# Designing a nanobody against glycine cleavage system H protein

Our target is the bacterial glycine cleavage system H protein.

Target sequence: MSENQYYYTTSHECFSLEGQTATVSITEYAVDQLGEITFVQLPEVGRELSKGESFGEIESVKTVSELYAPVSGKVVAINSELDAQPELVNDDSLKLGWMLKIELSQPDEVSQCMDQAAYQEYLDGLS

Starting nanobody, numbered sequentially along the chain: EVQLVESGGGLVQAGGSLRLSCAASGSIFSRAVVGWYRQAPGKQRVVVASILPNGATFYSNSVKGRFTISRDNAKNTVYLQMNSLKPEDTAVYYCWLGQNYRRTYWGQGTQVTVSS

This is the structural model for those sequences.
């Protein structure tokens, strides 16, 4: 139940928690805005990230956007399949298109991220 | 609104134990990050322990192995079991609750005094 809880940022990254580890993706809204994904640049495993720090880039046929860490911690895994198959982000951004796993260093930062209801309210205000 | 009520503080001899409790009013406890901070005389308020909605726990290095944080979502209550207390654990302990992207709530604090 709790492991299916997602948390969101205003820059459209999101994550779910398993133990002390966050699995980071971009939202379906972000994918819709970007269109066809052609390239994803991810950091090396072992990199220490601060909340809000750019961890990589995502390129689509329309644009290039930076990817921002939703929480502070150490990168413990990356989805290396995105090198050859960036379209996995289009196919299933939350699951197949997961990007990296962060071992949390500052757990209270989770409370600074939106839950789904707050994110929906945020999206409604953009239109 | 969320209100946090701490209890369980007091005076204890070094090596002793105390169990702090913090009852939260309101309906969002089970989805919140909750925890404990403490403020020793003349010092800044610092994190002691936190527990995520998924049950994952985090501890400051100074309390690892001695303190245990837990939550009971049915009772809207977070606990801090403090064992092997030392004089340097003397502080006001504050319950804390973070409501995602909305508010942070603090209790009024409960004094813990550990005598040598």
């Amino acid at each position: 139940m709790s492991e299916n809880q997602y948390y969101y940022t205003t820059s459209h990254e999101c994550f779910s928690l398993e133990g002390q580890t966050a699995t980071v993706s971009i939202t379906e809204y972000a994918v819709d805005q970007l269109g066809e994904i052609t390239f994803v640049q991810l950091p090396e495993v072992g990199r220490e990230l601060s909340k809000g720090e750019s961890f990589g880039e995502i390129e689509s046929v329309k644009t290039v956007s930076e990817l921002y860490a939703p929480v502070s911690g150490k990168v413990v895994a990356i989805n290396s399949e995105l090198d050859a198959q960036p379209e996995l982000v289009n196919d299933d951004s939350l699951k197949l298109g997961w990007m990296l796993k962060i071992e949390l260093s500052q757990p209270d930062e989770v409370s600074q991220c939106m839950d789904q209801a707050a994110y929906q309210e945020y999206l409604d205000g953009l239109s | 609104e969320v209100q946090l009520v701490e209890s369980g503080g007091g005076l204890v001899q070094a090596g002793g134990s105390l169990r702090l409790s913090c009852a939260a009013s309101g309906s969002i406890f089970s989805r919140a990050v909750v925890g404990w901070y403490r403020q020793a005389p003349g010092k800044q308020r610092v994190v002691v322990a936190s527990i995520l909605p998924n049950g994952a726990t985090f501890y400051s290095n100074s309390v690892k192995g001695r303190f245990t944080i837990s939550r009971d979502n049915a009772k809207n209550t977070v606990y801090l079991q403090m064992n092997s207390l030392k004089p340097e654990d003397t502080a006001v302990y504050y319950c804390w609750l973070g409501q995602n992207y909305r508010r942070t709530y603090w209790g009024q604090g409960t004094q813990v005094t550990v005598s040598s």

Every structure and binding change here is a computer prediction, not an experimental observation.

## 1. Positions 54 and 58

We begin in the binder's CDR2, with phenylalanine in place of Asn54 and arginine in place of Phe58. The predicted effect is strongly negative, and no reliable complex emerges. Asn54 originally hydrogen-bonds to the backbone of target Gly19, while Phe58 rests against target Gln20, Leu104 and Pro107. Losing either the polar bond or the greasy contact could be responsible.

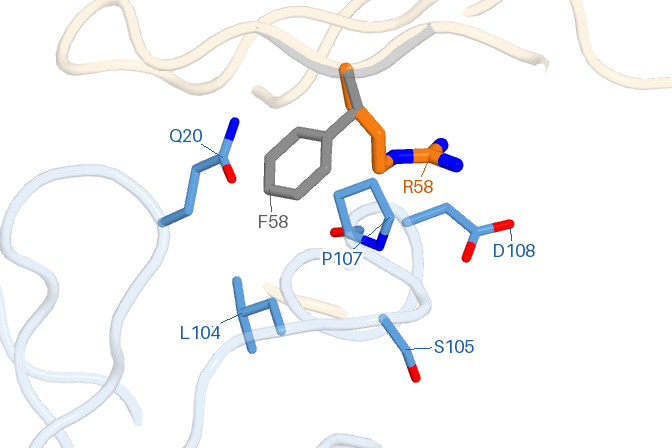
Arginine in place of Phe58, overlaid on the earlier pose near target Gln20, Leu104 and Pro107, with the old side chain gray, the new one orange and target residues blue. The close-ups each come from a single predicted structure, whose polar contacts are dashed; the text goes by what most predictions agree on, which may be fewer bonds.

## 2. Position 52

Isoleucine in place of CDR2's Leu52 is predicted to diminish binding sharply. Leucine lies against target Pro107 and Val110; with isoleucine, the binder's placement is uncertain. Both are hydrophobic and equal in size, so isoleucine's branch near the backbone may be the problem.

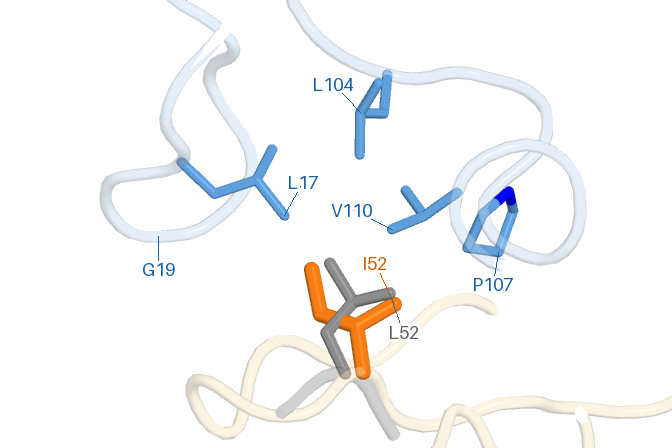
Isoleucine in place of Leu52, near target Pro107 and Val110.

## 3. Position 58

Now we put isoleucine in place of the binder's Phe58. This is predicted to be very damaging, and yields no trustworthy pose. The patch formed by target Gln20, Leu104 and Pro107 seems to need more than hydrophobicity, perhaps a broad, flat ring.

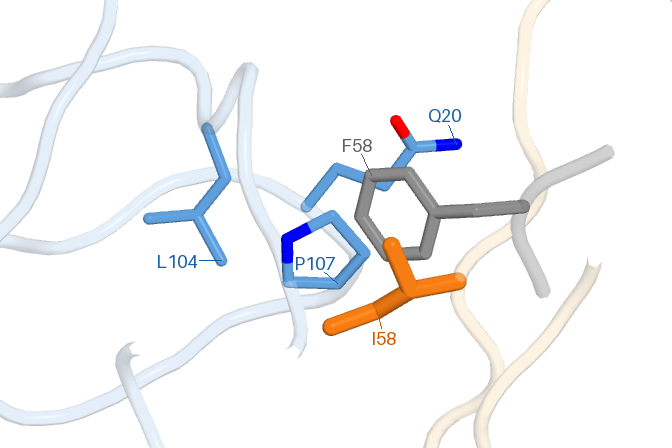
Isoleucine in place of Phe58, beside target Gln20, Leu104 and Pro107.

## 4. Positions 100 and 101

In CDR3, we try threonine in place of Asn100 and phenylalanine in place of Tyr101. The pair is predicted to be very harmful, leaving the docking unresolved. Asn100 touches target Tyr7 and hydrogen-bonds to the backbone of target Val110 and Cys113. Tyr101 leans on target Met114 and shares a backbone bond with target Ser111. Phenylalanine keeps the ring, so I suspect the shorter threonine, though neither replacement is tested alone.

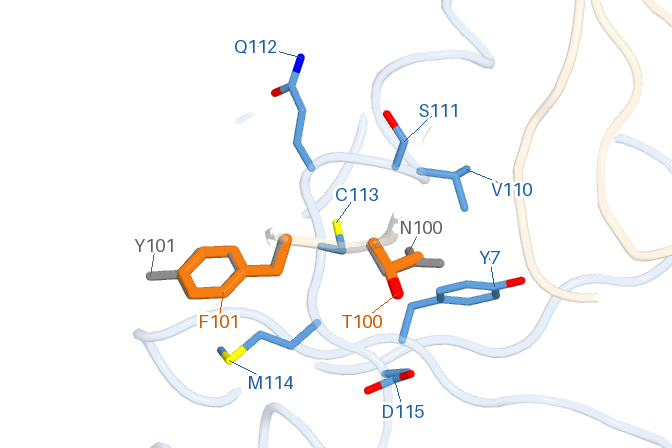
Threonine in place of Asn100 and phenylalanine in place of Tyr101, near target Tyr7, Val110, Cys113 and Met114.

## 5. Position 58

With serine in place of the binder's Phe58, the predicted effect is heavily negative. We have no dependable structure to inspect, but a small polar side chain would probably leave target Leu104 and Pro107 uncovered.

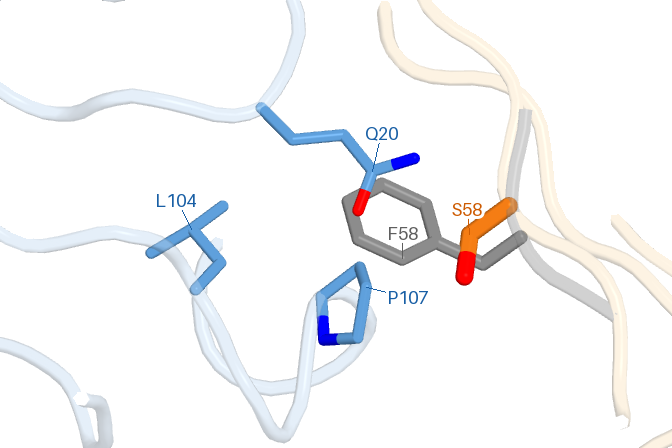
Serine in place of Phe58, beside target Gln20, Leu104 and Pro107.

## 6. Positions 32 and 102

This design has serine in place of Ala32 in CDR1 and glycine in place of Arg102 in CDR3. It is predicted to be highly damaging, with no settled pose. Ala32 has no consistent target contact, whereas Arg102 forms a salt bridge with target Glu121. That bridge is a tempting explanation, but we cannot separate the two replacements.

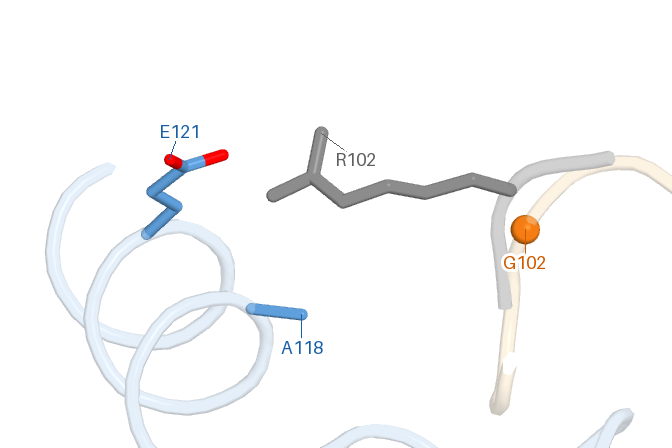
Glycine in place of Arg102, overlaid on the earlier pose near target Ala118 and Glu121.

## 7. Positions 101 and 102

Next comes asparagine in place of the binder's Tyr101, with glycine in place of Arg102. Together they are predicted to boost binding, and this becomes the running best.

Position 101 gives up target Ser111 and Met114 and just grazes target Ala118, while the salt bridge disappears. However, the binder's Asn100 gains contact with target Met114 and Asp115, including a backbone-to-backbone hydrogen bond to the latter. Perhaps a slimmer, more flexible loop seats Asn100 better. The lost bridge alone now looks a poor explanation for design 6.

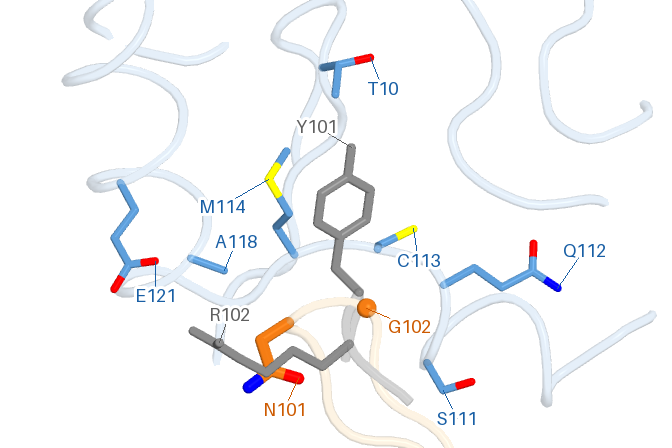
Asparagine in place of Tyr101 and glycine in place of Arg102, near target Ser111, Met114, Ala118 and Glu121.

## 8. Positions 52 and 58

Keeping both replacements, we add isoleucine in place of the binder's Leu52 and aspartate in place of Phe58. The predicted effect is severely negative, and the complex is undetermined. This isoleucine was already costly alone, and aspartate would bring a charge to the largely nonpolar surface around target Leu104 and Pro107.

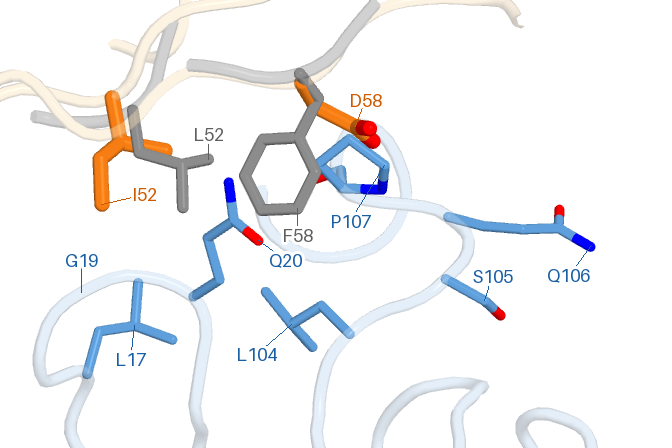
Isoleucine in place of Leu52 and aspartate in place of Phe58, overlaid on the earlier pose near target Gln20, Leu104 and Pro107.

## 9. Position 100

Arginine in place of the binder's Asn100 is predicted to be very harmful. No convincing pose remains. Asparagine nestles among target Tyr7, Met114 and Asp115 while bonding to the target backbone. Its compact amide probably fits a geometry that long, charged arginine cannot match.

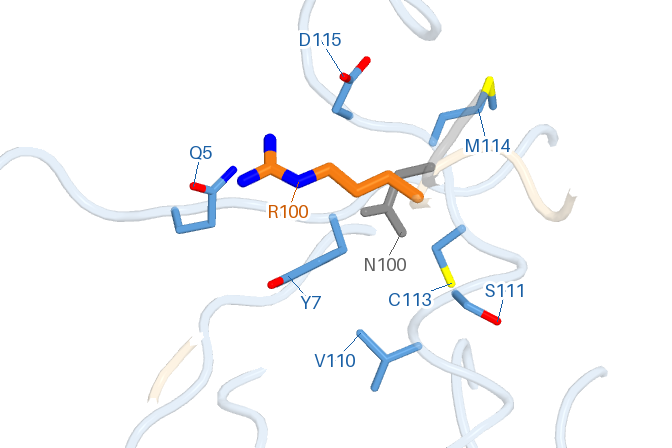
Arginine in place of Asn100, among target Tyr7, Val110, Cys113, Met114 and Asp115.

## 10. Positions 52 and 58

What about phenylalanine in place of the binder's Leu52, with glycine in place of Phe58? This is predicted to diminish binding greatly, with no credible docking. Both original residues cover target Pro107. The new ring may crowd that area, or glycine may leave a gap.

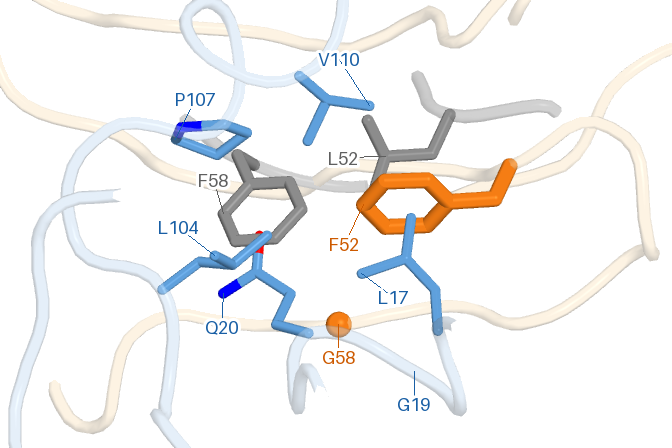
Phenylalanine in place of Leu52 and glycine in place of Phe58, near target Leu104, Pro107 and Val110.

## 11. Positions 50 and 98

Here we have aspartate in place of CDR2's Ser50 and tryptophan in place of CDR3's Gly98. The combination is predicted to be severely damaging, and its pose is unclear. Ser50 hydrogen-bonds to target Asp108, which another aspartate would likely repel. Gly98 only brushes target Ser111, but there may be no room for tryptophan.

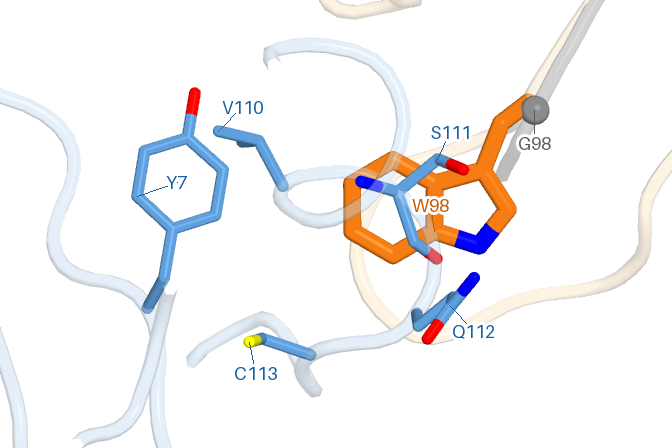
Tryptophan in place of Gly98, overlaid on the earlier pose near target Tyr7, Val110 and Ser111.

## 12. Position 50

Threonine in place of the binder's Ser50 is predicted to be advantageous, giving a new running best. Where serine bonds to target Asp108, threonine now presses against target Pro107. Its extra methyl group plausibly fills space there, while a hydroxyl remains available for hydrogen bonding. The gain comes despite the binder's Asn100 losing touch with target Met114.

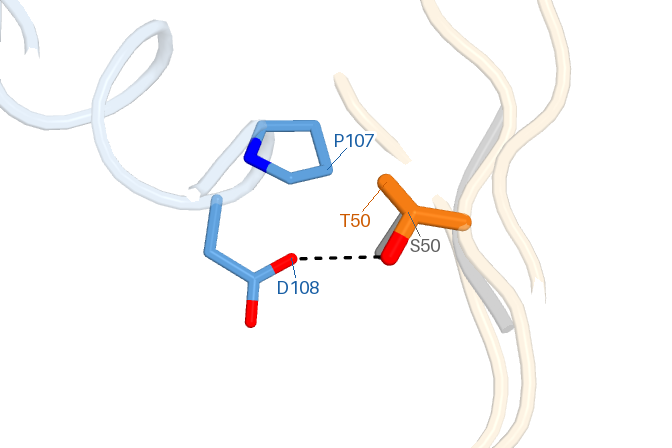
Threonine in place of Ser50, beside target Pro107 and Asp108.

## 13. Positions 53 and 57

With Thr50 retained, we put tyrosine in place of Pro53 and arginine in place of Thr57, both in CDR2. The predicted effect is strongly negative.

Proline scarcely reaches target Tyr7, whereas tyrosine contacts target Gln5, Tyr7 and Leu17 and bonds to the backbone of Gln5. Position 57 keeps its backbone bond to target Gln20. Elsewhere in the binder, Asn100 regains target Met114 and Leu52 loses target Pro107. These contacts hardly explain so large a drop; removing a rigid proline might unsettle the loop.

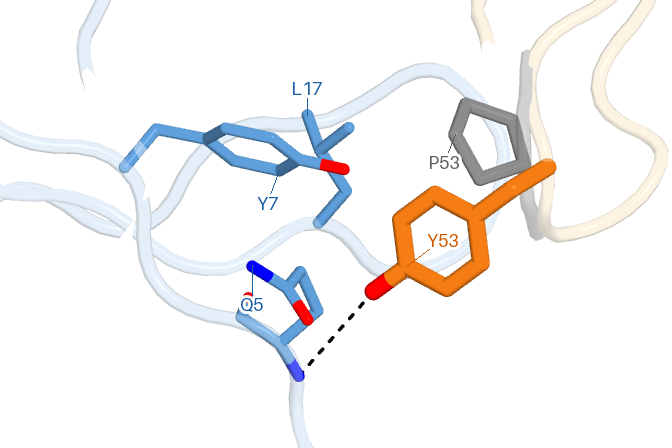
Tyrosine in place of Pro53, near target Gln5, Tyr7 and Leu17.

## 14. Position 99

We turn to asparagine in place of CDR3's Gln99. It is predicted to be helpful, and joins the running best. The residue itself merely trades a faint contact with target Ser111 for one with target Asp115.

Around it, the binder's Tyr37 gains packing against target Asp108, Trp96 against target Ser111, and Asn100 against target Met114. Meanwhile, Leu52 loses target Pro107 and Asn100 loses its backbone bond to target Asp115. The benefit may be indirect, with the shorter side chain letting the interface resettle.

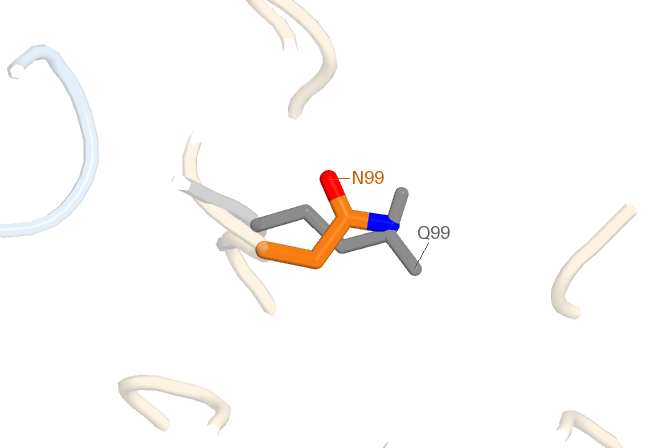
Asparagine in place of Gln99, with no target residue near enough to draw.

## 15. Position 31

Lysine in place of CDR1's Arg31 is predicted to be harmless but no gain, so the running best stands. Arginine only skims target Gln5, and lysine makes no lasting contact. A swap that preserves charge at the rim probably changes little.

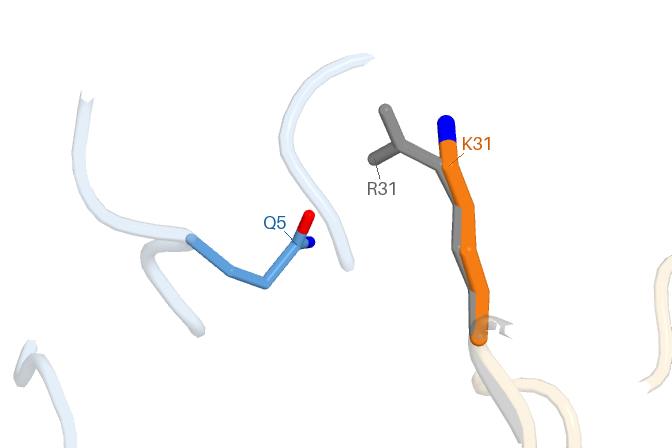
Lysine in place of Arg31, near target Gln5.

## 16. Positions 54 and 56

Back in CDR2, we try leucine in place of Asn54 and tyrosine in place of Ala56. They are predicted to be very damaging, and the binder cannot be placed with confidence. Both original residues meet target Gly19. Leucine's side chain cannot supply asparagine's hydrogen bond, and tyrosine may be too bulky where alanine sits so close.

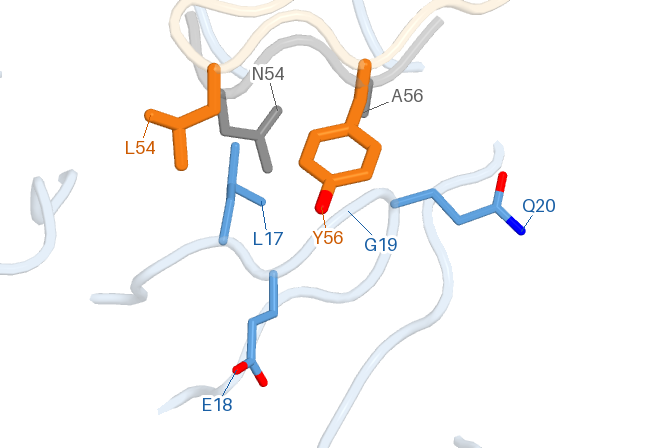
Leucine in place of Asn54 and tyrosine in place of Ala56, near target Glu18, Gly19 and Gln20.

## 17. Position 101

Arginine in place of the binder's Asn101 is predicted to be tolerated, without improvement, so we keep asparagine. Asparagine has no stable contact here, while arginine lies along target Asp115, Ala117 and Ala118 and forms salt bridges with target Asp115 and Glu121. The binder's Asn100 recovers its backbone bond to Asp115 but loses target Met114. Exposed salt bridges may barely repay the cost of shedding water and immobilizing a long side chain.

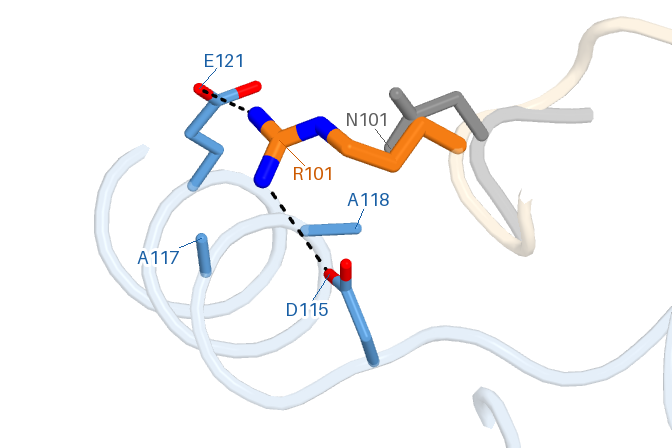
Arginine in place of Asn101, beside target Asp115, Ala117, Ala118 and Glu121.

## 18. Position 58

We revisit isoleucine in place of the binder's Phe58, now on the running best. It is again predicted to be very harmful. Isoleucine keeps target Gln20 and Pro107 but misses target Leu104. The binder also loses Tyr37's packing and Thr50's hydrogen bond with target Asp108, along with Thr57's backbone bond to target Gln20. The ring apparently helps hold its neighbors in position.

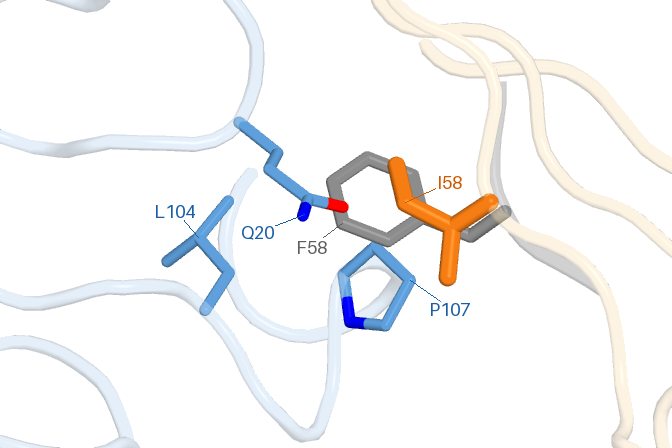
Isoleucine in place of Phe58, near target Gln20, Leu104 and Pro107.

## What this target wants

The best overall is design 14, carrying Thr50, Asn99, Asn101 and Gly102. It has a confidently modelled interface and is predicted to bind far better than the starting nanobody.

Final sequence: EVQLVESGGGLVQAGGSLRLSCAASGSIFSRAVVGWYRQAPGKQRVVVATILPNGATFYSNSVKGRFTISRDNAKNTVYLQMNSLKPEDTAVYYCWLGNNNGRTYWGQGTQVTVSS

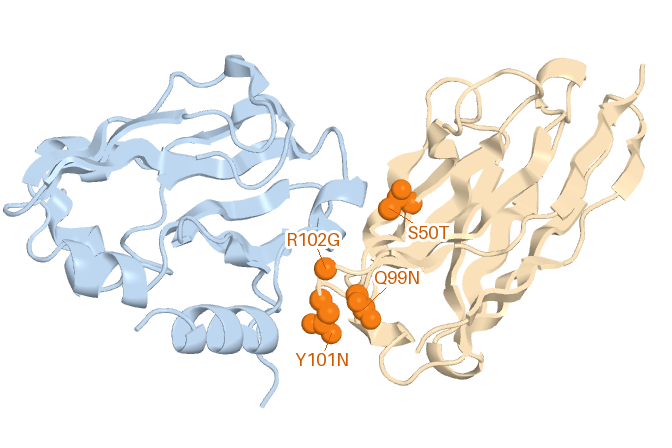
The final complex, with the target pale blue, the binder pale orange and the side chains that differ from the start as orange spheres.

The predictions favor keeping the binder's aromatic Phe58 over target Gln20, Leu104 and Pro107, and Leu52 against target Val110. They also favor Asn100, whose small amide suits the target backbone at Val110 and Cys113. Every design altering these positions fares much worse.

At binder position 50, they favor threonine, which in the final model both touches target Pro107 and bonds to target Asp108. The binder's Val33, Tyr37 and Trp96, never varied, cover target Asp108, Val110 and Ser111. Its Asn54, Ala56 and Thr57 hold target Gly19 and Gln20, and look best left compact, though they were only changed in paired replacements.

Around the binder's Asn100, the predictions favor smaller neighbors: asparagine at 99, and asparagine with glycine at 101 and 102. They argue against reshaping the hydrophobic anchors, and suggest caution with bulk in tight spots or an acid facing target Asp108. Extra salt bridges at the rim bring no predicted gain.